# A minibinder for a bacterial VapC toxin

The target was a VapC family toxin from a bacterial type II toxin-antitoxin system.

Target sequence: MNLLLDTHTLLWFLADSTKLTTAAKSVIEDPANKRWLSPISLLEIAIKIRIDKLRVAEPFDALFPSSLLMNKIELIPILPRHIAPLTALPMYHRDPFDRLIAATAQADDFVLVSADSAFDRYGLARIW

The site was a largely helical, hydrophobic surface bordered by charged residues and exposed loop backbone. An 88-residue minibinder faced it mainly with its third and fourth helices.

Starting binder: LKKYLLEILDLFGDDDEDDEAYKQVEALIDDFLEKVKNASDSTFQIFMVSLFAEIFDVFAKDDDDSAFTEEEVVKIVQIFIAVREERQ

Predicted complex (target, then binder):
């Protein structure tokens, strides 16, 4: 499967957090699957750290790219098709970063790994 | 590349009155362009995220309660895509 990690799933996985379900951890760690991250999630992290709305154990430059390389997490080469679906998406999320993650998953048929069940309302495949 | 990166300044409104912020942003962009000269696409995208975060920090206020609107996030991502494609 091609898995798309949402922002919180990535951070919980890197921290080995107990907030990550056994099912989510198992599919992320399965070598038969491909792990993907959007640059949109990295942008969200970097912005929120600098404005004190997100706390991480390491600075952004220390955490990325090394954590992605160590865990074989691929970065999506972002393209116009990843934002194009926004105009047709229902407003099930208020956060534009989450809506862009949904648009990306729809455009490229990713299976989302996310605790946010609101993604199900778009008809997206989700594991948690 | 620098032309498209400077479009990010449009998000901060009436910033023409802050010469020090402009100097800081231009220096950040120049440093970024040197760092990414031979970078892979993946490394380029990561450094560009860092650059945008640094630029946003230049304009951050002490009362940091602003959330980006969807229109602003889309504009940021469109600039990101344009810079990436221009580099290719």
């Amino acid at each position: 499967m091609n898995l798309l990690l949402d922002t919180h799933t990535l951070l919980w996985f890197l921290a080995d957090s107990t907030k990550l379900t056994t099912a989510a951890k198992s599919v992320i760690e399965d070598p038969a699957n491909k792990r993907w991250l959007s640059p949109i999630s990295l942008l969200e992290i970097a912005i929120k750290i600098r404005i004190d709305k997100l706390r991480v154990a390491e600075p952004f430059d220390a955490l990325f790219p090394s954590s992605l390389l160590m865990n074989k997490i691929e970065l999506i080469p972002i393209l116009p098709r990843h934002i194009a679906p926004l105009t047709a998406l229902p407003m099930y999320h208020r956060d534009p970063f989450d809506r862009l993650i949904a648009a990306t998953a729809q455009a490229d048929d990713f299976v989302l790994v996310s605790a946010d069940s609101a993604f199900d309302r778009y008809g997206l495949a989700r594991i948690w | 590349l620098k032309k498209y990166l400077l479009e990010i300044l449009d998000l901060f409104g009436d910033d023409d009155e802050d010469d020090e912020a402009y100097k800081q942003v231009e220096a950040l962009i120049d440093d970024f362009l040197e760092k990414v000269k031979n970078a892979s696409d993946s490394t380029f995208q990561i450094f560009m995220v860092s650059l945008f975060a640094e630029i946003f920090d230049v304009f951050a206020k002490d009362d940091d309660d602003s959330a980006f609107t969807e229109e602003e996030v889309v504009k940021i991502v469109q600039i990101f895509i344009a810079v990436r494609e221009e580099r290719q």

All structures and binding effects here are computed estimates that only experiments could confirm. Each design made two swaps in the reference, the best binder so far, which was initially the starting sequence. Residues belong to the binder unless marked as the target's.

## Polar anchors and nonpolar packing on helices 3 and 4

The first design paired Ser50Gly with Ile81Glu. Ser50 had hydrogen-bonded to target Asp61, while Ile81 lay against target Ile78, Leu79, Pro80 and Ile83. The modelled interaction weakened. Glycine lost the hydrogen bond, and glutamate, probably ill-suited to such a greasy patch, kept only target Pro80.

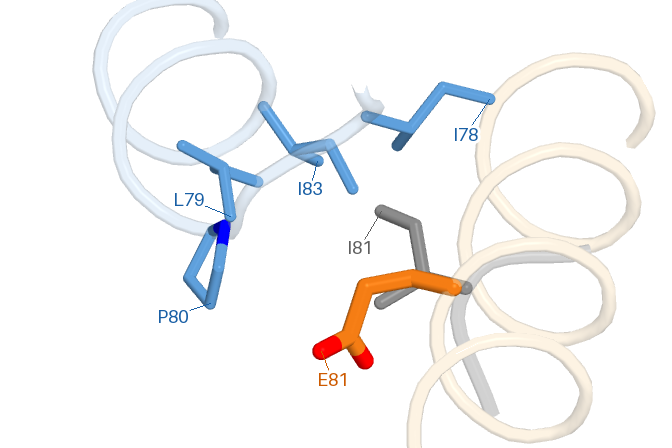
Ile81Glu beside target Ile78, Leu79, Pro80 and Ile83, with the old side chain gray, the new one orange and the target blue. In every panel, a dashed line is a polar contact in that particular model; only those that persist from model to model count as bonds in the text.

Glu70Arg and Ile81Leu altered that patch again, along with a glutamate that touched target Pro96 and formed a salt bridge with target Arg99. Predicted binding became much weaker. Arg70 hydrogen-bonded to the backbone of target Leu86 but brought positive charge close to target Arg99, a likely repulsion. Leu81 lost target Ile78 and Ile83.

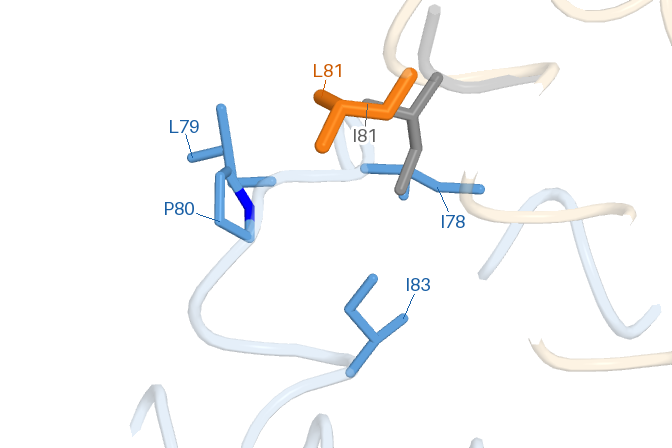
Ile81Leu with target Ile78, Leu79, Pro80 and Ile83.

Next came Gln45Phe and Ala53Gln. Gln45 had touched target Leu75 and hydrogen-bonded to the backbone of target Ile76 and Ile78; Ala53 rested on target Arg50. The modelled interaction got weaker. Gln53 gained a backbone hydrogen bond to target Ala46, but this may not have compensated for Phe45, which found no lasting contact.

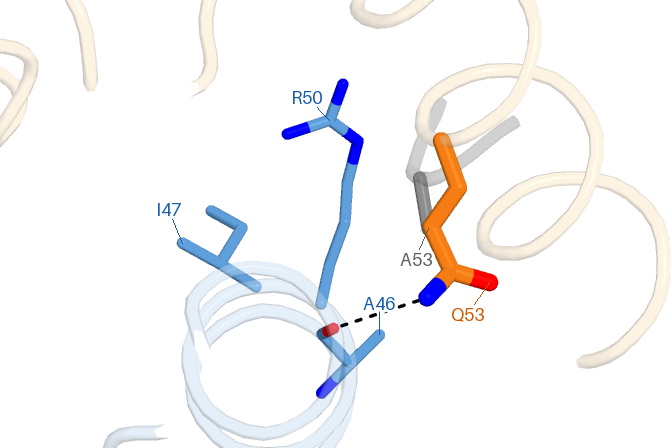
Ala53Gln with target Ala46, Ile47 and Arg50.

Asp41Glu lengthened a residue that grazed target Pro77, and Phe52Leu shrank one lying on target Leu43. The computed interaction weakened. Glu41 reached the proline and Leu52 kept its predecessor's partner, so the contacts offered no clear explanation.

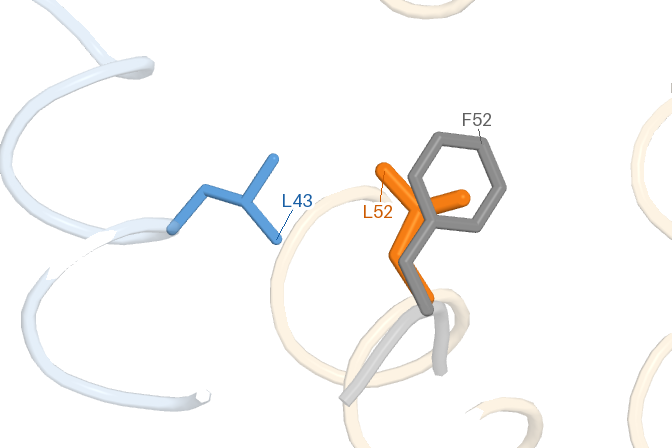
Phe52Leu with target Leu43.

Ser50Asp replaced the hydroxyl bonded to target Asp61, while Arg84Lys replaced a side chain that touched target Pro77 and bonded to the backbone of target Ile78. Binding was predicted to be weaker. Asp50 formed a salt bridge with target Arg50 but sat near the like charge of target Asp61. Lys84 lost the backbone bond, suggesting that positive charge alone could not substitute for arginine's reach and shape.

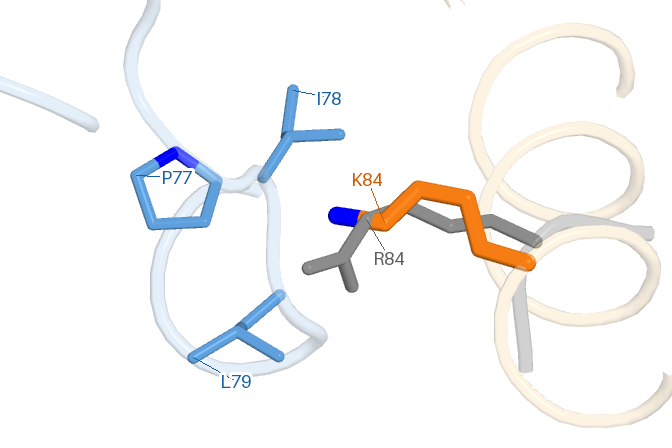
Arg84Lys with target Pro77, Ile78 and Leu79.

Ala53Tyr enlarged the residue on target Arg50, and Thr69Met changed a loop residue that skimmed target Pro96. The modelled interaction held about level. Tyr53 added contact with target Ala46 and Met69 stayed peripheral; there seemed to be room for a ring at position 53, but little reward.

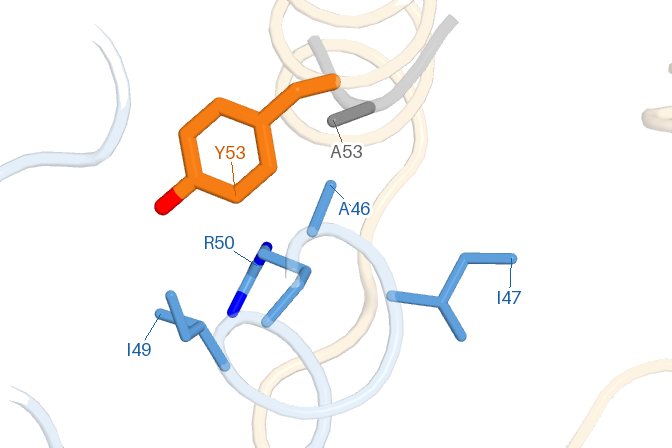
Ala53Tyr with target Ala46, Ile47, Ile49 and Arg50.

Glu54Ile and Glu70Ile removed acids that had, respectively, brushed target Arg50 and paired with target Arg99. A weaker modelled interaction resulted. Ile54 remained marginal, and Ile70 kept target Pro96 without the salt bridge. As with arginine at position 70, losing that charge pair was a plausible cost.

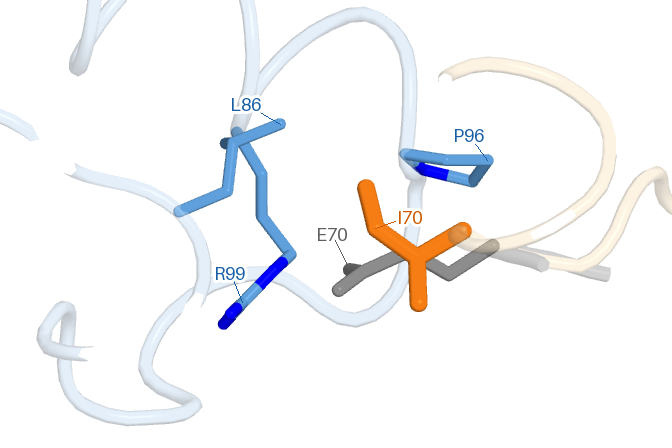
Glu70Ile with target Leu86, Pro96 and Arg99.

Ala53Tyr, beside target Arg50, was then combined with Ile81Met, on the patch from target Ile78 to Ile83. Predicted binding weakened. Tyr53 packed as it had earlier, and Met81 kept all of isoleucine's partners. Because the tyrosine had been tolerated alongside Thr69Met, methionine was the likelier cause, perhaps through its greater flexibility.

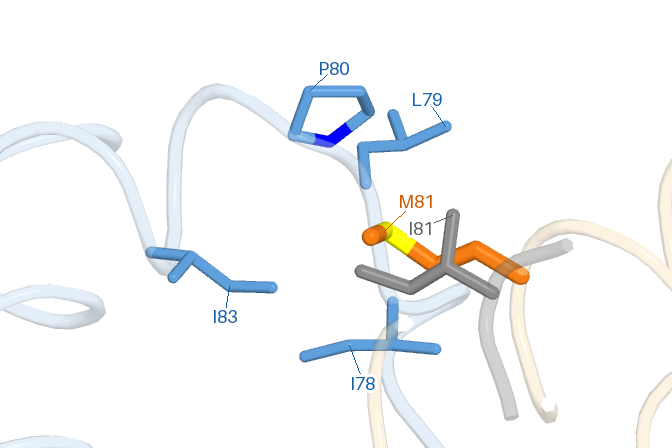
Ile81Met with target Ile78, Leu79, Pro80 and Ile83.

## Around target Arg50 and the Ile78 loop

Phe56Trp changed a residue with no stable target contact, and Asp57Gln one that formed a salt bridge with target Arg50. The modelled interaction was essentially unchanged. Trp56 reached target Ile47 and Ile51, while Gln57 touched the arginine without a charge pair. Gain and loss may have cancelled.

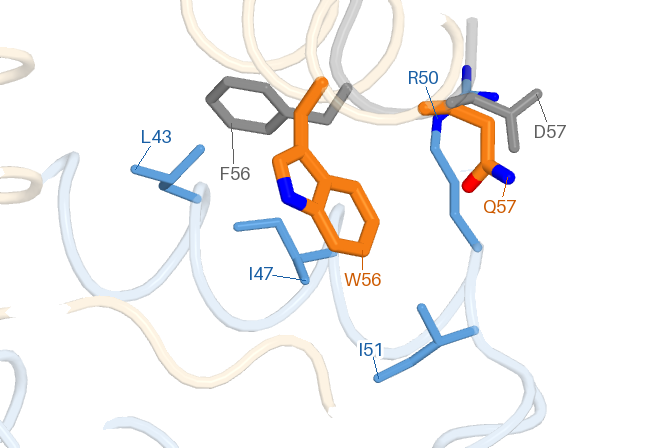
Phe56Trp and Asp57Gln with target Leu43, Ile47, Arg50 and Ile51.

Glu54Asp and Asp64Gly shortened residues that only grazed target Arg50 and Ile51, respectively. Computed binding stayed about the same. Asp54 formed a salt bridge with the arginine and Gly64 lost touch with the target. A charge pair at this edge was perhaps worth little.

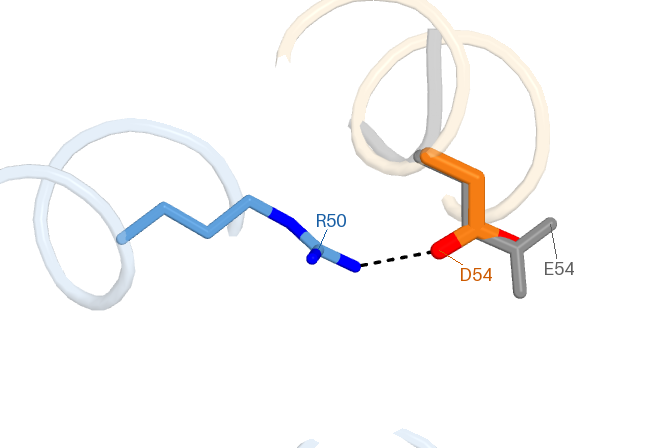
Glu54Asp with target Arg50.

Ile81Thr and Arg84Ile changed both the nonpolar contact with target Ile78 through Ile83 and the hydrogen bond to that loop's backbone. The modelled interaction became weaker. Thr81 no longer reached target Ile83, and Ile84 could not donate a side-chain hydrogen bond; either loss could have mattered.

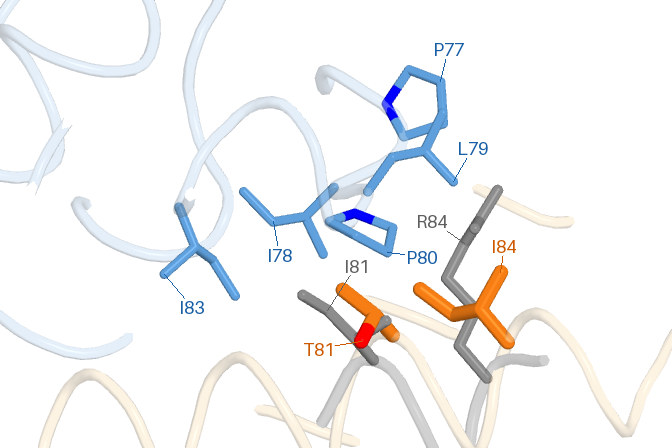
Ile81Thr and Arg84Ile with target Pro77, Ile78, Leu79, Pro80 and Ile83.

## Helix 3 and the connecting loop

Ser42Leu replaced a serine that scarcely met target Leu75, and Ser66Asp a loop serine with no regular partner. The modelled interaction got stronger, and this design became the reference. Leu42 settled against target Pro65, Leu69 and Leu75, while Asp66 made no consistent contact. New hydrophobic burial was the likely gain, even though Gln45 lost its backbone bonds, but neither swap was tested alone.

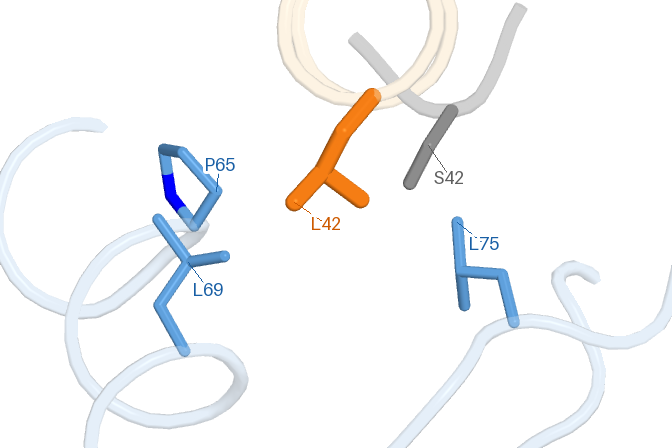
Ser42Leu with target Pro65, Leu69 and Leu75.

In this reference, Ala53 touched target Ala46 and Ile47, and Glu54 lay on target Arg50. Ala53Asp with Glu54Leu left predicted binding roughly level. Asp53 formed a salt bridge with the arginine as Leu54 lost contact, so one acid may simply have stood in for another.

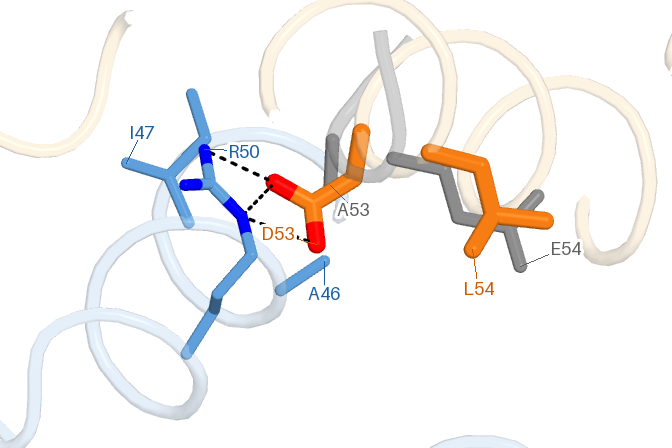
Ala53Asp and Glu54Leu with target Ala46, Ile47 and Arg50.

Phe52Trp enlarged a ring that now only brushed target Leu43, and Ile81Val trimmed the residue on target Ile78, Leu79 and Pro80. The modelled interaction weakened sharply. Trp52 packed against the leucine and Val81 kept the same partners, leaving the size of the drop unexplained. Arg84 did lose its backbone bond, but that had also happened in the preceding design.

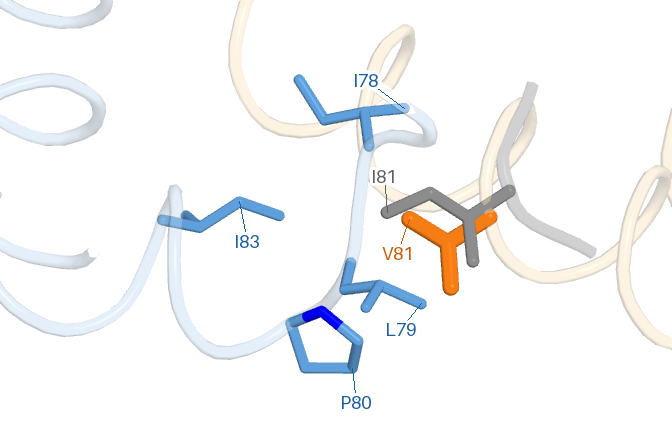
Ile81Val with target Ile78, Leu79, Pro80 and Ile83.

Phe56Tyr altered a ring now resting on target Ile47 and Ile51, while Asp64Gly removed a side chain grazing target Lys53. Little changed in the computed interaction. Tyr56 kept only target Ile47 and Gly64 had no steady partner, suggesting that both positions were fairly forgiving.

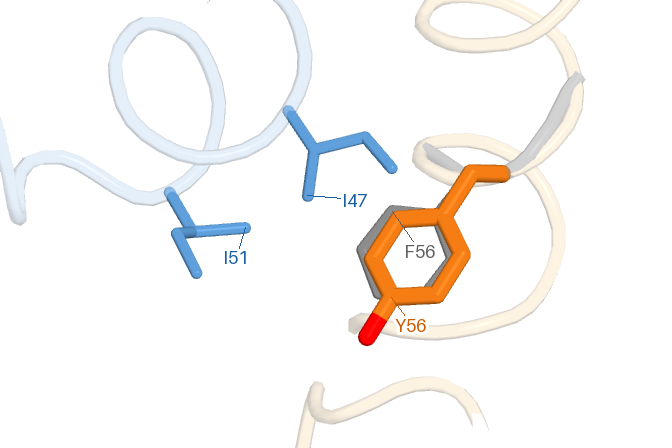
Phe56Tyr with target Ile47 and Ile51.

## Helix 4 and the hydrophobic centre

Ile81Trp and Arg84Phe put aromatic rings in place of residues that together covered target Pro77 through Pro80. Predicted binding was weaker. Trp81 lost target Ile78, and Phe84 lost both its packing and the backbone bond. Extra bulk apparently could not replace the original fit.

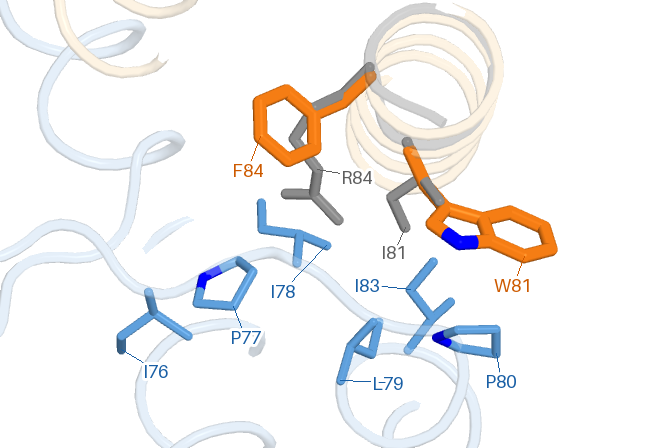
Ile81Trp and Arg84Phe with target Ile76, Pro77, Ile78, Leu79, Pro80 and Ile83.

Ala53Val enlarged the residue on target Ala46 and Ile47, and Val73Tyr the one against target Pro96, Phe97 and Leu100. The modelled interaction weakened. Val53 traded target Ile47 for Arg50, while Tyr73 gained target Leu43 and Ile47 but lost Leu100. Phe56 also came off target Ile47, which hinted at crowding.

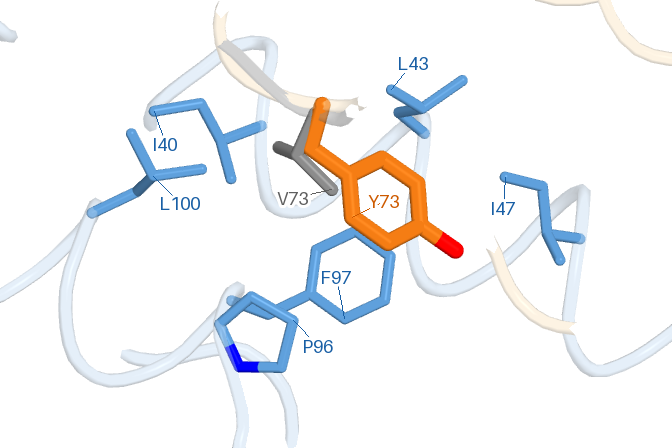
Val73Tyr with target Ile40, Leu43, Ile47, Pro96, Phe97 and Leu100.

Val49Ile extended a residue packed on target Leu42, Leu43 and Phe60, and Phe68Ile replaced a loop ring lying on target Ile47. The modelled interaction grew stronger, and both swaps were kept. Ile49 additionally reached target Pro39, while Ile68 shifted to target Phe97. Either or both may have improved the nonpolar fit.

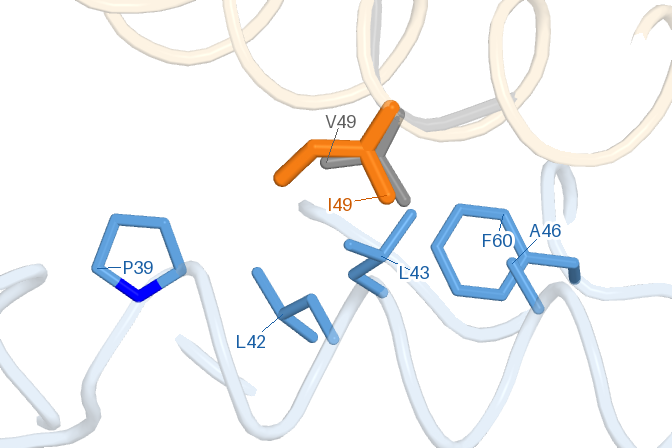
Val49Ile with target Pro39, Leu42, Leu43, Ala46 and Phe60.

## What the predictions favored

That last design was the best overall, carrying Ser42Leu, Val49Ile, Ser66Asp and Phe68Ile. Its modelled interaction was much stronger than the starting binder's, and its interface was confidently predicted.

Final binder: LKKYLLEILDLFGDDDEDDEAYKQVEALIDDFLEKVKNASDLTFQIFMISLFAEIFDVFAKDDDDDAITEEEVVKIVQIFIAVREERQ

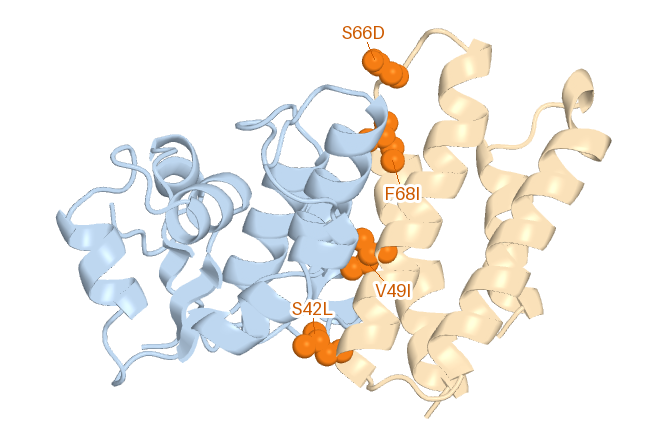
The final complex, with the target pale blue, the binder pale orange and side chains that differ from the start as orange spheres.

The predictions favored medium-sized aliphatic side chains on the target's hydrophobic surface: Leu42 by target Pro65, Leu69 and Leu75, Ile49 by target Pro39 and Phe60, and Ile68 and Val73 by target Phe97. Ile81 appeared particularly selective, since every design replacing it had weaker predicted binding, although each also carried another swap. Ile46, Ile76, Val77 and Phe80 supplied further packing but were never varied.

Among polar residues, the models favored an acid at position 70 facing target Arg99, serine at 50 for target Asp61, and arginine at 84 for the backbone of target Ile78. Asp66 paired with target Lys53 in the final model, though its own contribution was unknown. Positions 53, 54, 56, 57 and 64 tolerated some changes without a predicted gain. The results argued against placing like charges together, putting polar residues on the patch around target Pro80, and introducing large rings at positions 45, 52, 73, 81 or 84.